User: The target is PTS mannose transporter subunit IIC from an unclassified Fusobacterium, possibly just one domain: MGNQIWVAVLCHGNWGKELIEDIKKLFGLKNKFLVFPLLPNMSVEEYREEVEKVLKVAPQNTILISDLYGGTTSNTAIYLGIKYNLNAISGLSFSVILEIDKEEKVEKILEVLFLKQNKNVICVNLIEEFKKI

The starting nanobody, numbered sequentially, is: QVQLVEYGGGSVQAGGYLRLSCVASGSISSIYVAGWYRQAPGKERELVASIYDEDGTYYADSVKGRFTISRDNAKNTVYLQMNSLKPEDTAVYYCAAVQRRRPSGLYWGQGTQVTVSS

Predicted complex (target, then binder):
């Protein structure tokens, strides 16, 4: 019995849900992906509250990933990432999800995405970028 | 009115076992994510186990291999099987559940005492 990494996917609209479902069908997924669509009728505060409710019962190795740098999903990921001491990434894509799902430890995911030259992914470490401000 | 009720707490000797149940009633229509917390006197509440779907599970290091979380969606119930109990497991155990459908919310039970004597 081992712990999977939980990945919270914060995305504008429903495209992130479809992306995860398609990757699962085509390749399978080892880790657990929870999708939080930002819908047109949601306020920023409503969205934040929906994500936070789940993070209160989520494991400490949870990773947040958002679709749009500088947008509501990224700002939510920064806020909650700092509050819950979680890593947050911007740049949701097919390639980033595949790279994340190759690993079983958060530290290795961060190494692959940010410390190696990885021409196949373009993503931002949101917490590290926030610290530079 | 949303209500979570814990069952199955009690006193047991070290090495024993208990099974906790958390039954959701009232206006809870479906549980999205659930967890079990525990709080010993003078300590902060800690997450012991959580479940997303039927197989997205998490366990604190202190209980891995001894505790198993599961759910029965037809009964709107979450279980915690606690084996090989230790005195350090003594605490009030709280169920928590998240409902995605409106009214969305994080709900807590009142807690059930688990006491493990040596």
């Amino acid at each position: 019995m081992g712990n999977q990494i939980w990945v919270a996917v914060l995305c504008h609209g429903n495209w992130g849900k479809e992306l995860i479902e398609d990757i699962k069908k085509l390749f399978g997924l080892k880790n657990k992906f929870l999708v939080f669509p930002l819908l047109p009728n949601m306020s920023v505060e409503e969205y934040r509250e929906e994500v936070e409710k789940v993070l209160k019962v989520a494991p400490q190795n949870t990773i947040l990933i958002s679709d749009l740098y500088g947008g509501t999903t990224s700002n939510t990921a920064i806020y909650l990432g700092i509050k819950y001491n979680l890593n947050a990434i911007s740049g949701l894509s097919f390639s980033v999800i595949l790279e994340i799902d190759k690993e079983e430890k958060v530290e290795k995911i961060l190494e692959v995405l940010f410390l190696k030259q990885n021409k196949n992914v373009i993503c931002v470490n949101l917490i590290e970028e926030f610290k530079k401000i | 009115q949303v209500q979570l009720v814990e069952y199955g707490g009690g006193s047991v000797q070290a090495g024993g076992y208990l099974r906790l149940s958390c039954v959701a009633s009232g206006s809870i229509s479906s549980i999205y994510v659930a967890g079990w917390y525990r709080q010993a006197p003078g300590k902060e509440r800690e997450l012991v186990a959580s479940i997303y779907d039927e197989d997205g599970t998490y366990y604190a290091d202190s209980v891995k291999g001894r505790f198993t979380i599961s759910r029965d969606n037809a009964k709107n119930t979450v279980y915690l099987q606690m084996n090989s109990l230790k005195p350090e497991d003594t605490a009030v155990y709280y169920c928590a559940a998240v409902q995605r459908r409106r009214p969305s919310g994080l709900y807590w039970g009142q807690g059930t005492q688990v006491t493990v004597s040596s």

Reply: All structures and effects here come from a structure prediction model, so real binding may differ.

User: What does I51F/D55L/G56R do in CDR2?

Reply: Binder D55 forms a salt bridge with target K32, I51 grazes target W6, and G56 brushes target Q4, W6 and K32. The variant ranks far lower than the starting design, with no reliable pose. Removing an acid and adding an arginine beside a lysine may be unfavorable.

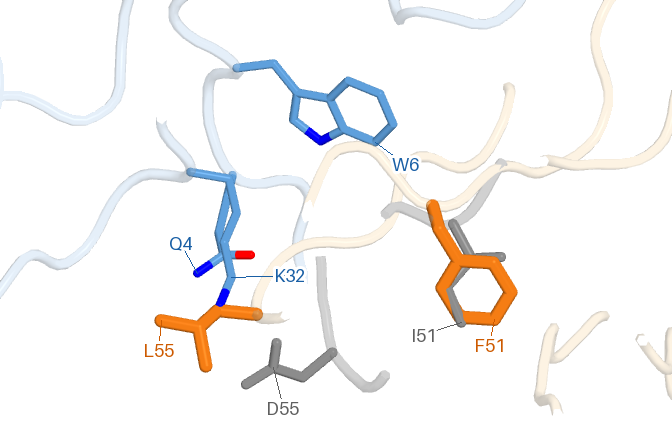
I51F and D55L near target Q4, W6 and K32, overlaid on the earlier pose, with old side chains gray, new ones orange and target residues blue. Each close-up shows one of several predicted models, with close polar atoms joined by dashes; the discussion ignores those that don't recur across predictions.

User: And Y59R/A96G/S104D?

Reply: Binder Y59's backbone hydrogen-bonds to target N3. In CDR3, A96 grazes target V57, while S104 hydrogen-bonds to target E50 and, through its backbone, K53. These swaps are expected to hurt badly, and the model cannot place the binder confidently. An aspartate facing target E50 could be repelled.

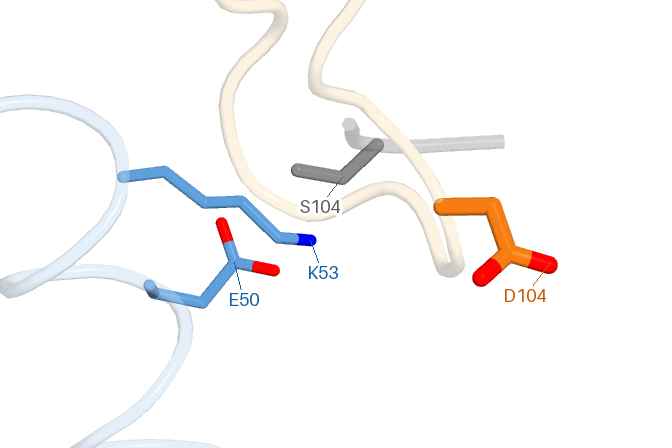
S104D overlaid on the earlier pose, beside target E50 and K53.

User: What about V33P/V98I/R100H?

Reply: V33, in CDR1, rests against target W6, V54 and V57. In CDR3, V98 leans on target K53 and R100 has no consistent partner. The variant is less likely to bind, by the model, and its pose is uncertain. Proline may distort the backbone at a hydrophobic contact.

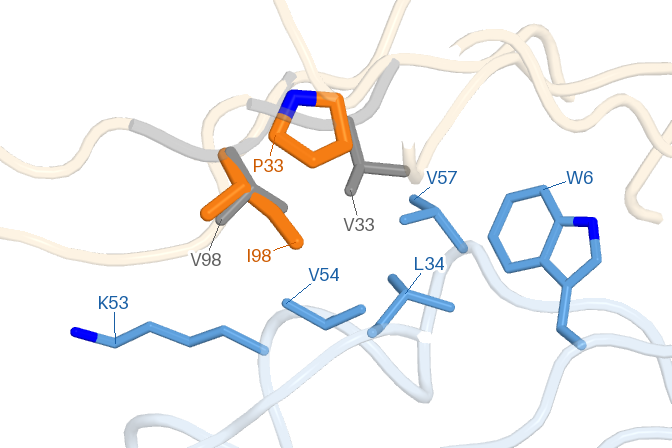
V98I and V33P overlaid on the earlier pose, with target W6, L34, K53, V54 and V57.

User: How does Y58P/V98S/S104L fare?

Reply: Y58, in CDR2, lies against target N3 and P59, while binder V98 and S104 meet the target helix around E50 and K53. The variant ranks much lower, without a dependable pose. Losing the ring at 58 and the nonpolar side chain at 98 plausibly removes useful packing.

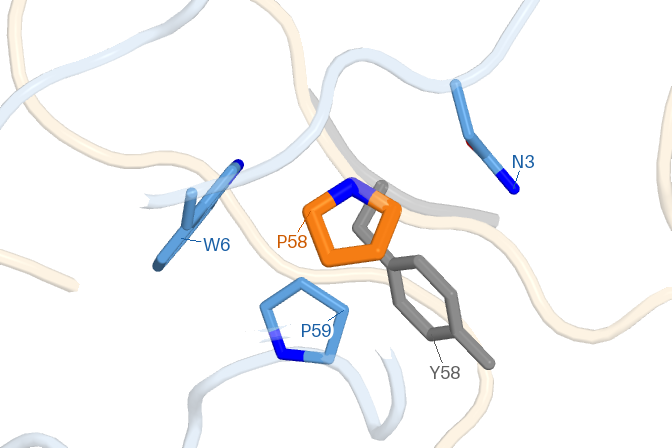
Y58P overlaid on the earlier pose, near target N3, W6 and P59.

User: What happens with Y32R/D55P/R100Q?

Reply: Y32, in CDR1, covers target V54, binder D55 pairs with target K32, and binder R100 makes no lasting contact. A large drop in rank follows, and no clear pose emerges. Losing a salt bridge while putting a charge near a hydrophobic residue might explain it.

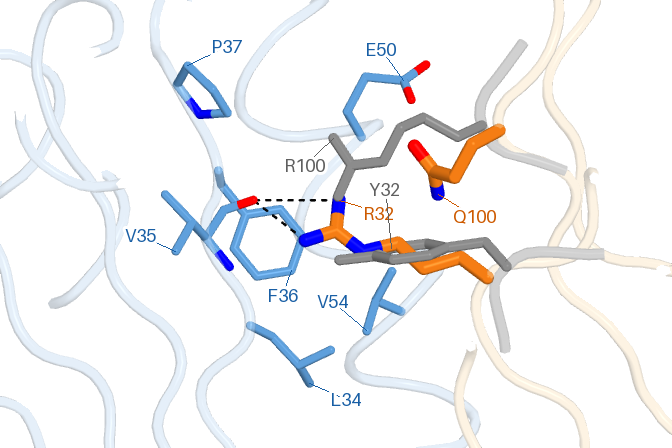
Y32R and R100Q with target L34, V35, F36, P37, E50 and V54.

User: And Y52F/E54D/S104G?

Reply: Y52, in CDR2, sits against target W6, K32 and L34 and hydrogen-bonds to the target's F33 backbone. Binder E54 has no regular partner, and S104 bonds to target E50 and K53. This variant ranks far higher and becomes the incumbent.

The pose shifts. Binder F52 keeps the packing without the hydrogen bond, D54 forms a salt bridge with target K32, and G104's backbone bonds to target E49. Binder Y32 gains contact with target L34, and framework L47 with target W6. Framework Y37 moves its hydrogen bond from the backbone of target K56 to that of V57, while binder V33 loosens from target W6 and V57. The new charge pair and a nonpolar ring on a largely hydrophobic patch may both help, but their effects cannot be separated.

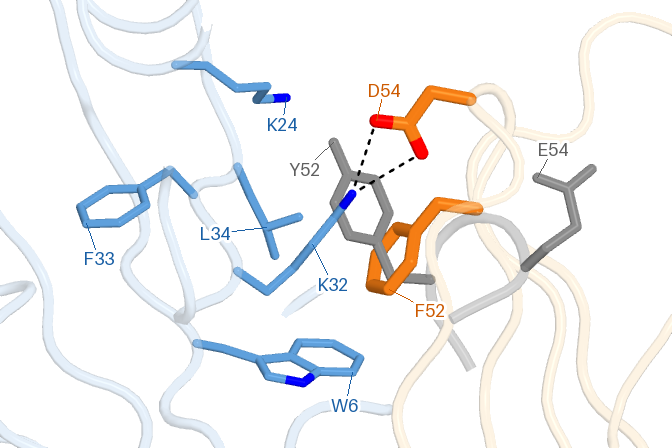
Y52F and E54D with target W6, K24, K32, F33 and L34.

User: From there, what does V33P/F52Y/G105S do?

Reply: Binder V33 now only skims target W6 and V57, F52 lies against target W6, K32 and L34, and G105, in CDR3, grazes target K53. By the model, binding is much less likely than for the incumbent, and the pose is unresolved. The proline or the restored hydroxyl may fit the shifted interface poorly.

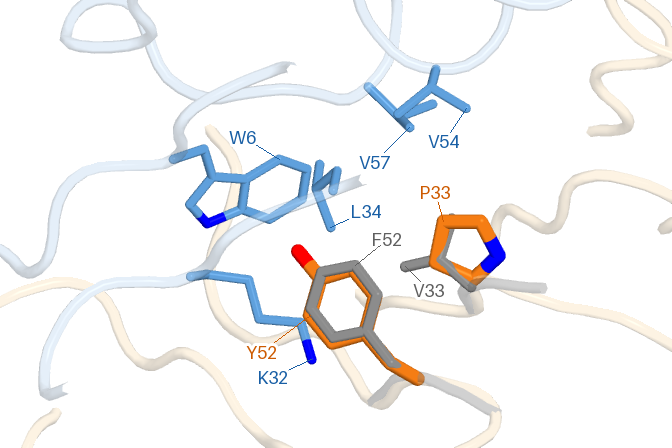
F52Y and V33P overlaid on the earlier pose, with target W6, K32, L34, V54 and V57.

User: What about V33Y/D54L/G105A?

Reply: Binder V33 and G105 touch the target only lightly, while D54 pairs with target K32. The combination is expected to hurt greatly, and it yields no trustworthy pose. Leucine cannot keep the salt bridge, and tyrosine may be too bulky at 33.

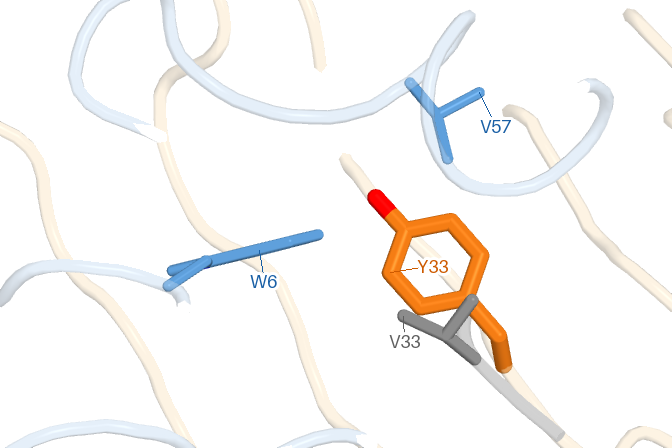
V33Y overlaid on the earlier pose, beside target W6 and V57.

User: And G56E alone?

Reply: Binder G56 just brushes target K32. The swap is expected to help, and this variant takes over as the incumbent. Binder E56 forms salt bridges with both K24, on a target helix, and K32, on a target strand. The gain probably comes from placing a negative charge within reach of both lysines.

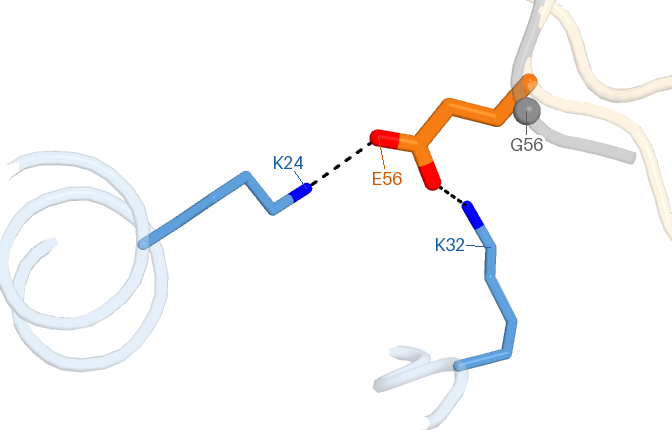
G56E beside target K24 and K32.

User: How does S50M/Y58T/P103Y compare?

Reply: In CDR2, S50 sits against target W6, and Y58 covers target Q4, W6 and P59. P103, in CDR3, grazes target E49. The variant falls far below the incumbent, with no settled pose. Methionine may crowd the tryptophan, while threonine offers much less packing surface than tyrosine.

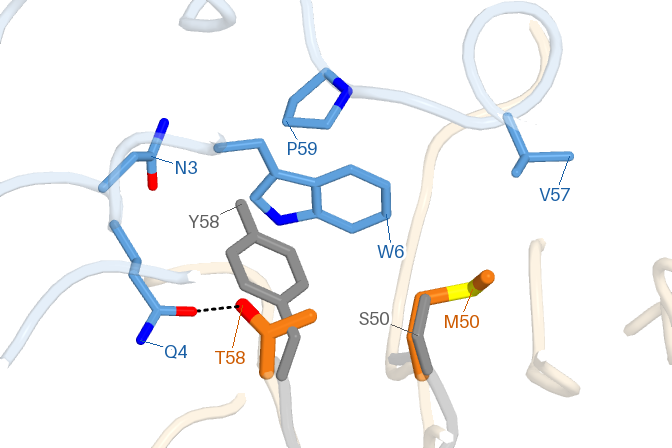
Y58T and S50M with target N3, Q4, W6, V57 and P59.

User: What about R100K/P103E/G105Y in CDR3?

Reply: Binder R100 now hydrogen-bonds to the target's V35 backbone and lies along target F36. P103 and G105 skim target E49 and K53, respectively. The model rates this variant far less likely to bind and gives it no firm placement. Glutamate near target E49 could be repelled, and replacing the glycine may strain the loop.

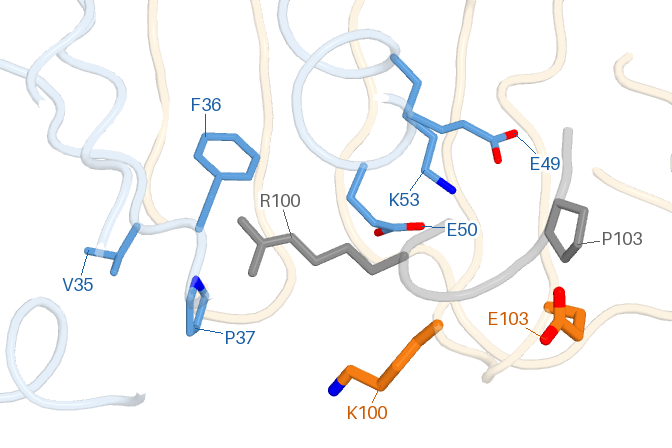
R100K and P103E overlaid on the earlier pose, with target V35, F36, P37, E49, E50 and K53.

User: And Y32Q/V33I/G104R?

Reply: Binder Y32 rests on target V54, V33 grazes target V57, and G104's backbone bonds to target E49. This variant ranks higher, so it is the new incumbent.

Binder I33 takes over the packing on target V54, while Q32 only brushes target L34, F36 and V54. Binder R104 keeps the backbone bond. Elsewhere, binder D54 gains a salt bridge with target K24 and L106 reaches target V57, though R100 loses its bond to target V35. Isoleucine's extra carbon may fill the hydrophobic patch better, but no single swap can be credited.

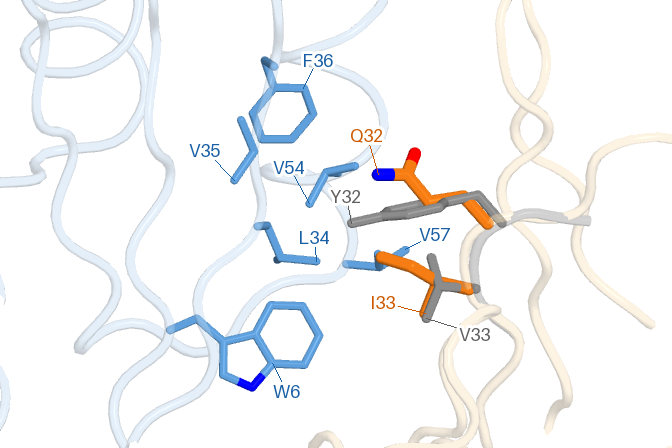
Y32Q and V33I with target W6, L34, V35, F36, V54 and V57.

User: What does L106T do?

Reply: L106, in CDR3, nestles against target K56 and V57. The swap is expected to hurt. Binder T106 still touches target K56 and adds a hydrogen bond to the target's K53 backbone, but no longer packs against V57. Binder R101 also loses its packing against target M42 and E50. The new bond apparently does not make up for leucine's nonpolar reach.

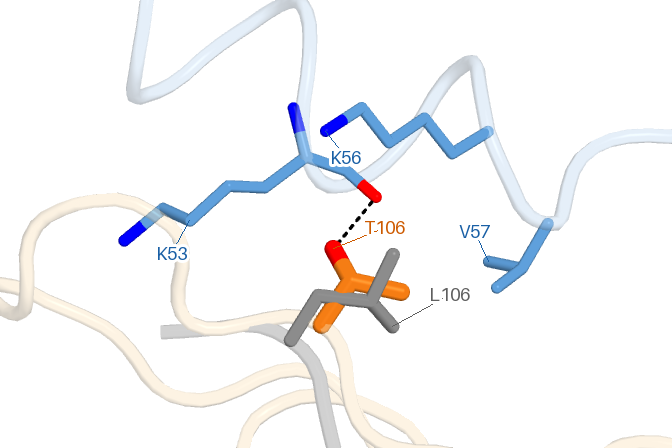
L106T beside target K53, K56 and V57.

User: How about Y58R/Y59W/R100Q?

Reply: Binder Y58 lies against target Q4 and W6, Y59 grazes target N3, and R100 now only skims target E50 and K53. The variant ranks far lower and lacks a convincing pose. Losing the ring beside target W6 is a plausible cause, though each swap at 58 has come with others.

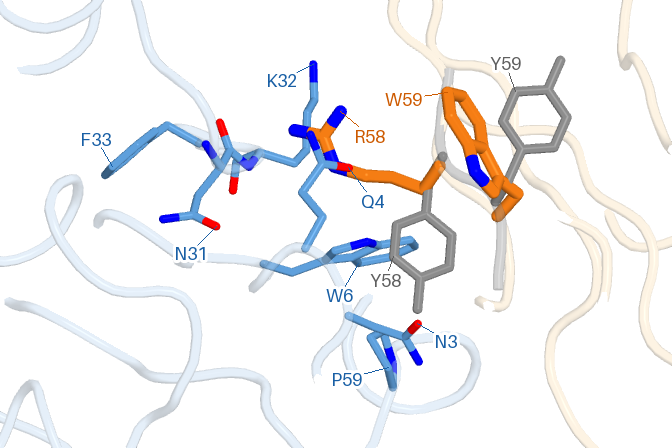
Y58R and Y59W overlaid on the earlier pose, with target N3, Q4, W6, N31, K32, F33 and P59.

User: And E56W?

Reply: Binder E56 bridges target K24 and K32. With tryptophan there, binding is less likely, by the model. The new ring settles against target W6, N31 and K32, but both salt bridges go. Binder D54 also loses its bridge to target K24, D61 its backbone bond to target N3, and R101 its contact with target M42. Charge seems to matter more here than bulk.

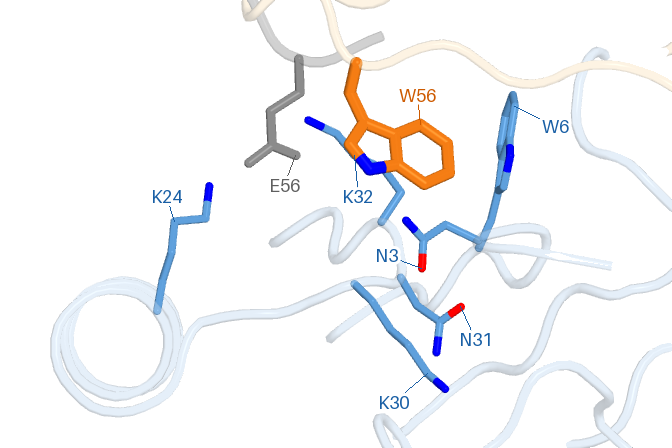
E56W with target N3, W6, K24, K30, N31 and K32.

User: Which design comes out best overall?

Reply: The incumbent, carrying Y32Q/V33I/Y52F/E54D/G56E/S104R, ranks far above the start and has a confidently predicted interface: QVQLVEYGGGSVQAGGYLRLSCVASGSISSIQIAGWYRQAPGKERELVASIFDDDETYYADSVKGRFTISRDNAKNTVYLQMNSLKPEDTAVYYCAAVQRRRPRGLYWGQGTQVTVSS

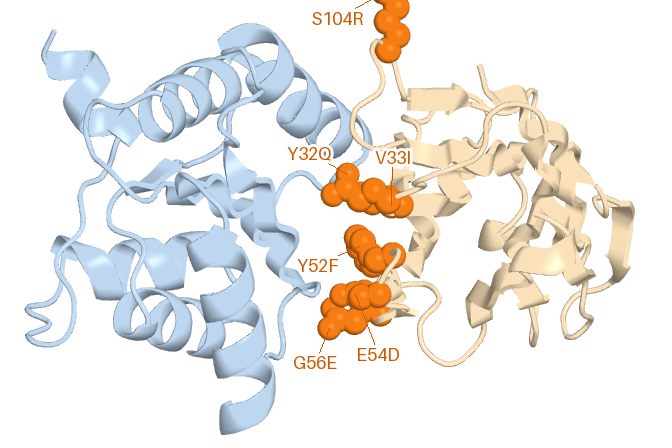
The final complex, with the target pale blue, the binder pale orange and side chains that differ from the start as orange spheres.

User: What does this target want from a binder?

Reply: The predictions favor acids at binder positions 54 and 56, facing target K24 and K32. The evidence is clearest at 56, where single swaps put glutamate above both glycine and tryptophan.

They also favor nonpolar cover for two patches. Around target W6, that comes from binder L47 and the rings of F52 and Y58, with a small S50 alongside. On the target helix bearing K53, V54, K56 and V57, it comes from binder I33, V98 and L106 and framework Y37 and W108. Leucine outranks threonine at 106 in a direct comparison. Backbone hydrogen bonds from binder Q99, R101, R102 and R104 to target E49, E50 and K53 complete the CDR3 contact.

The predictions argue against removing the acid at 56 or trading leucine for a small polar residue at 106. More tentatively, since these swaps only come in combinations, they disfavor proline or tyrosine at binder 33, losing the ring at 58, replacing G105, and putting acids at 103 or 104 near target E49 and E50.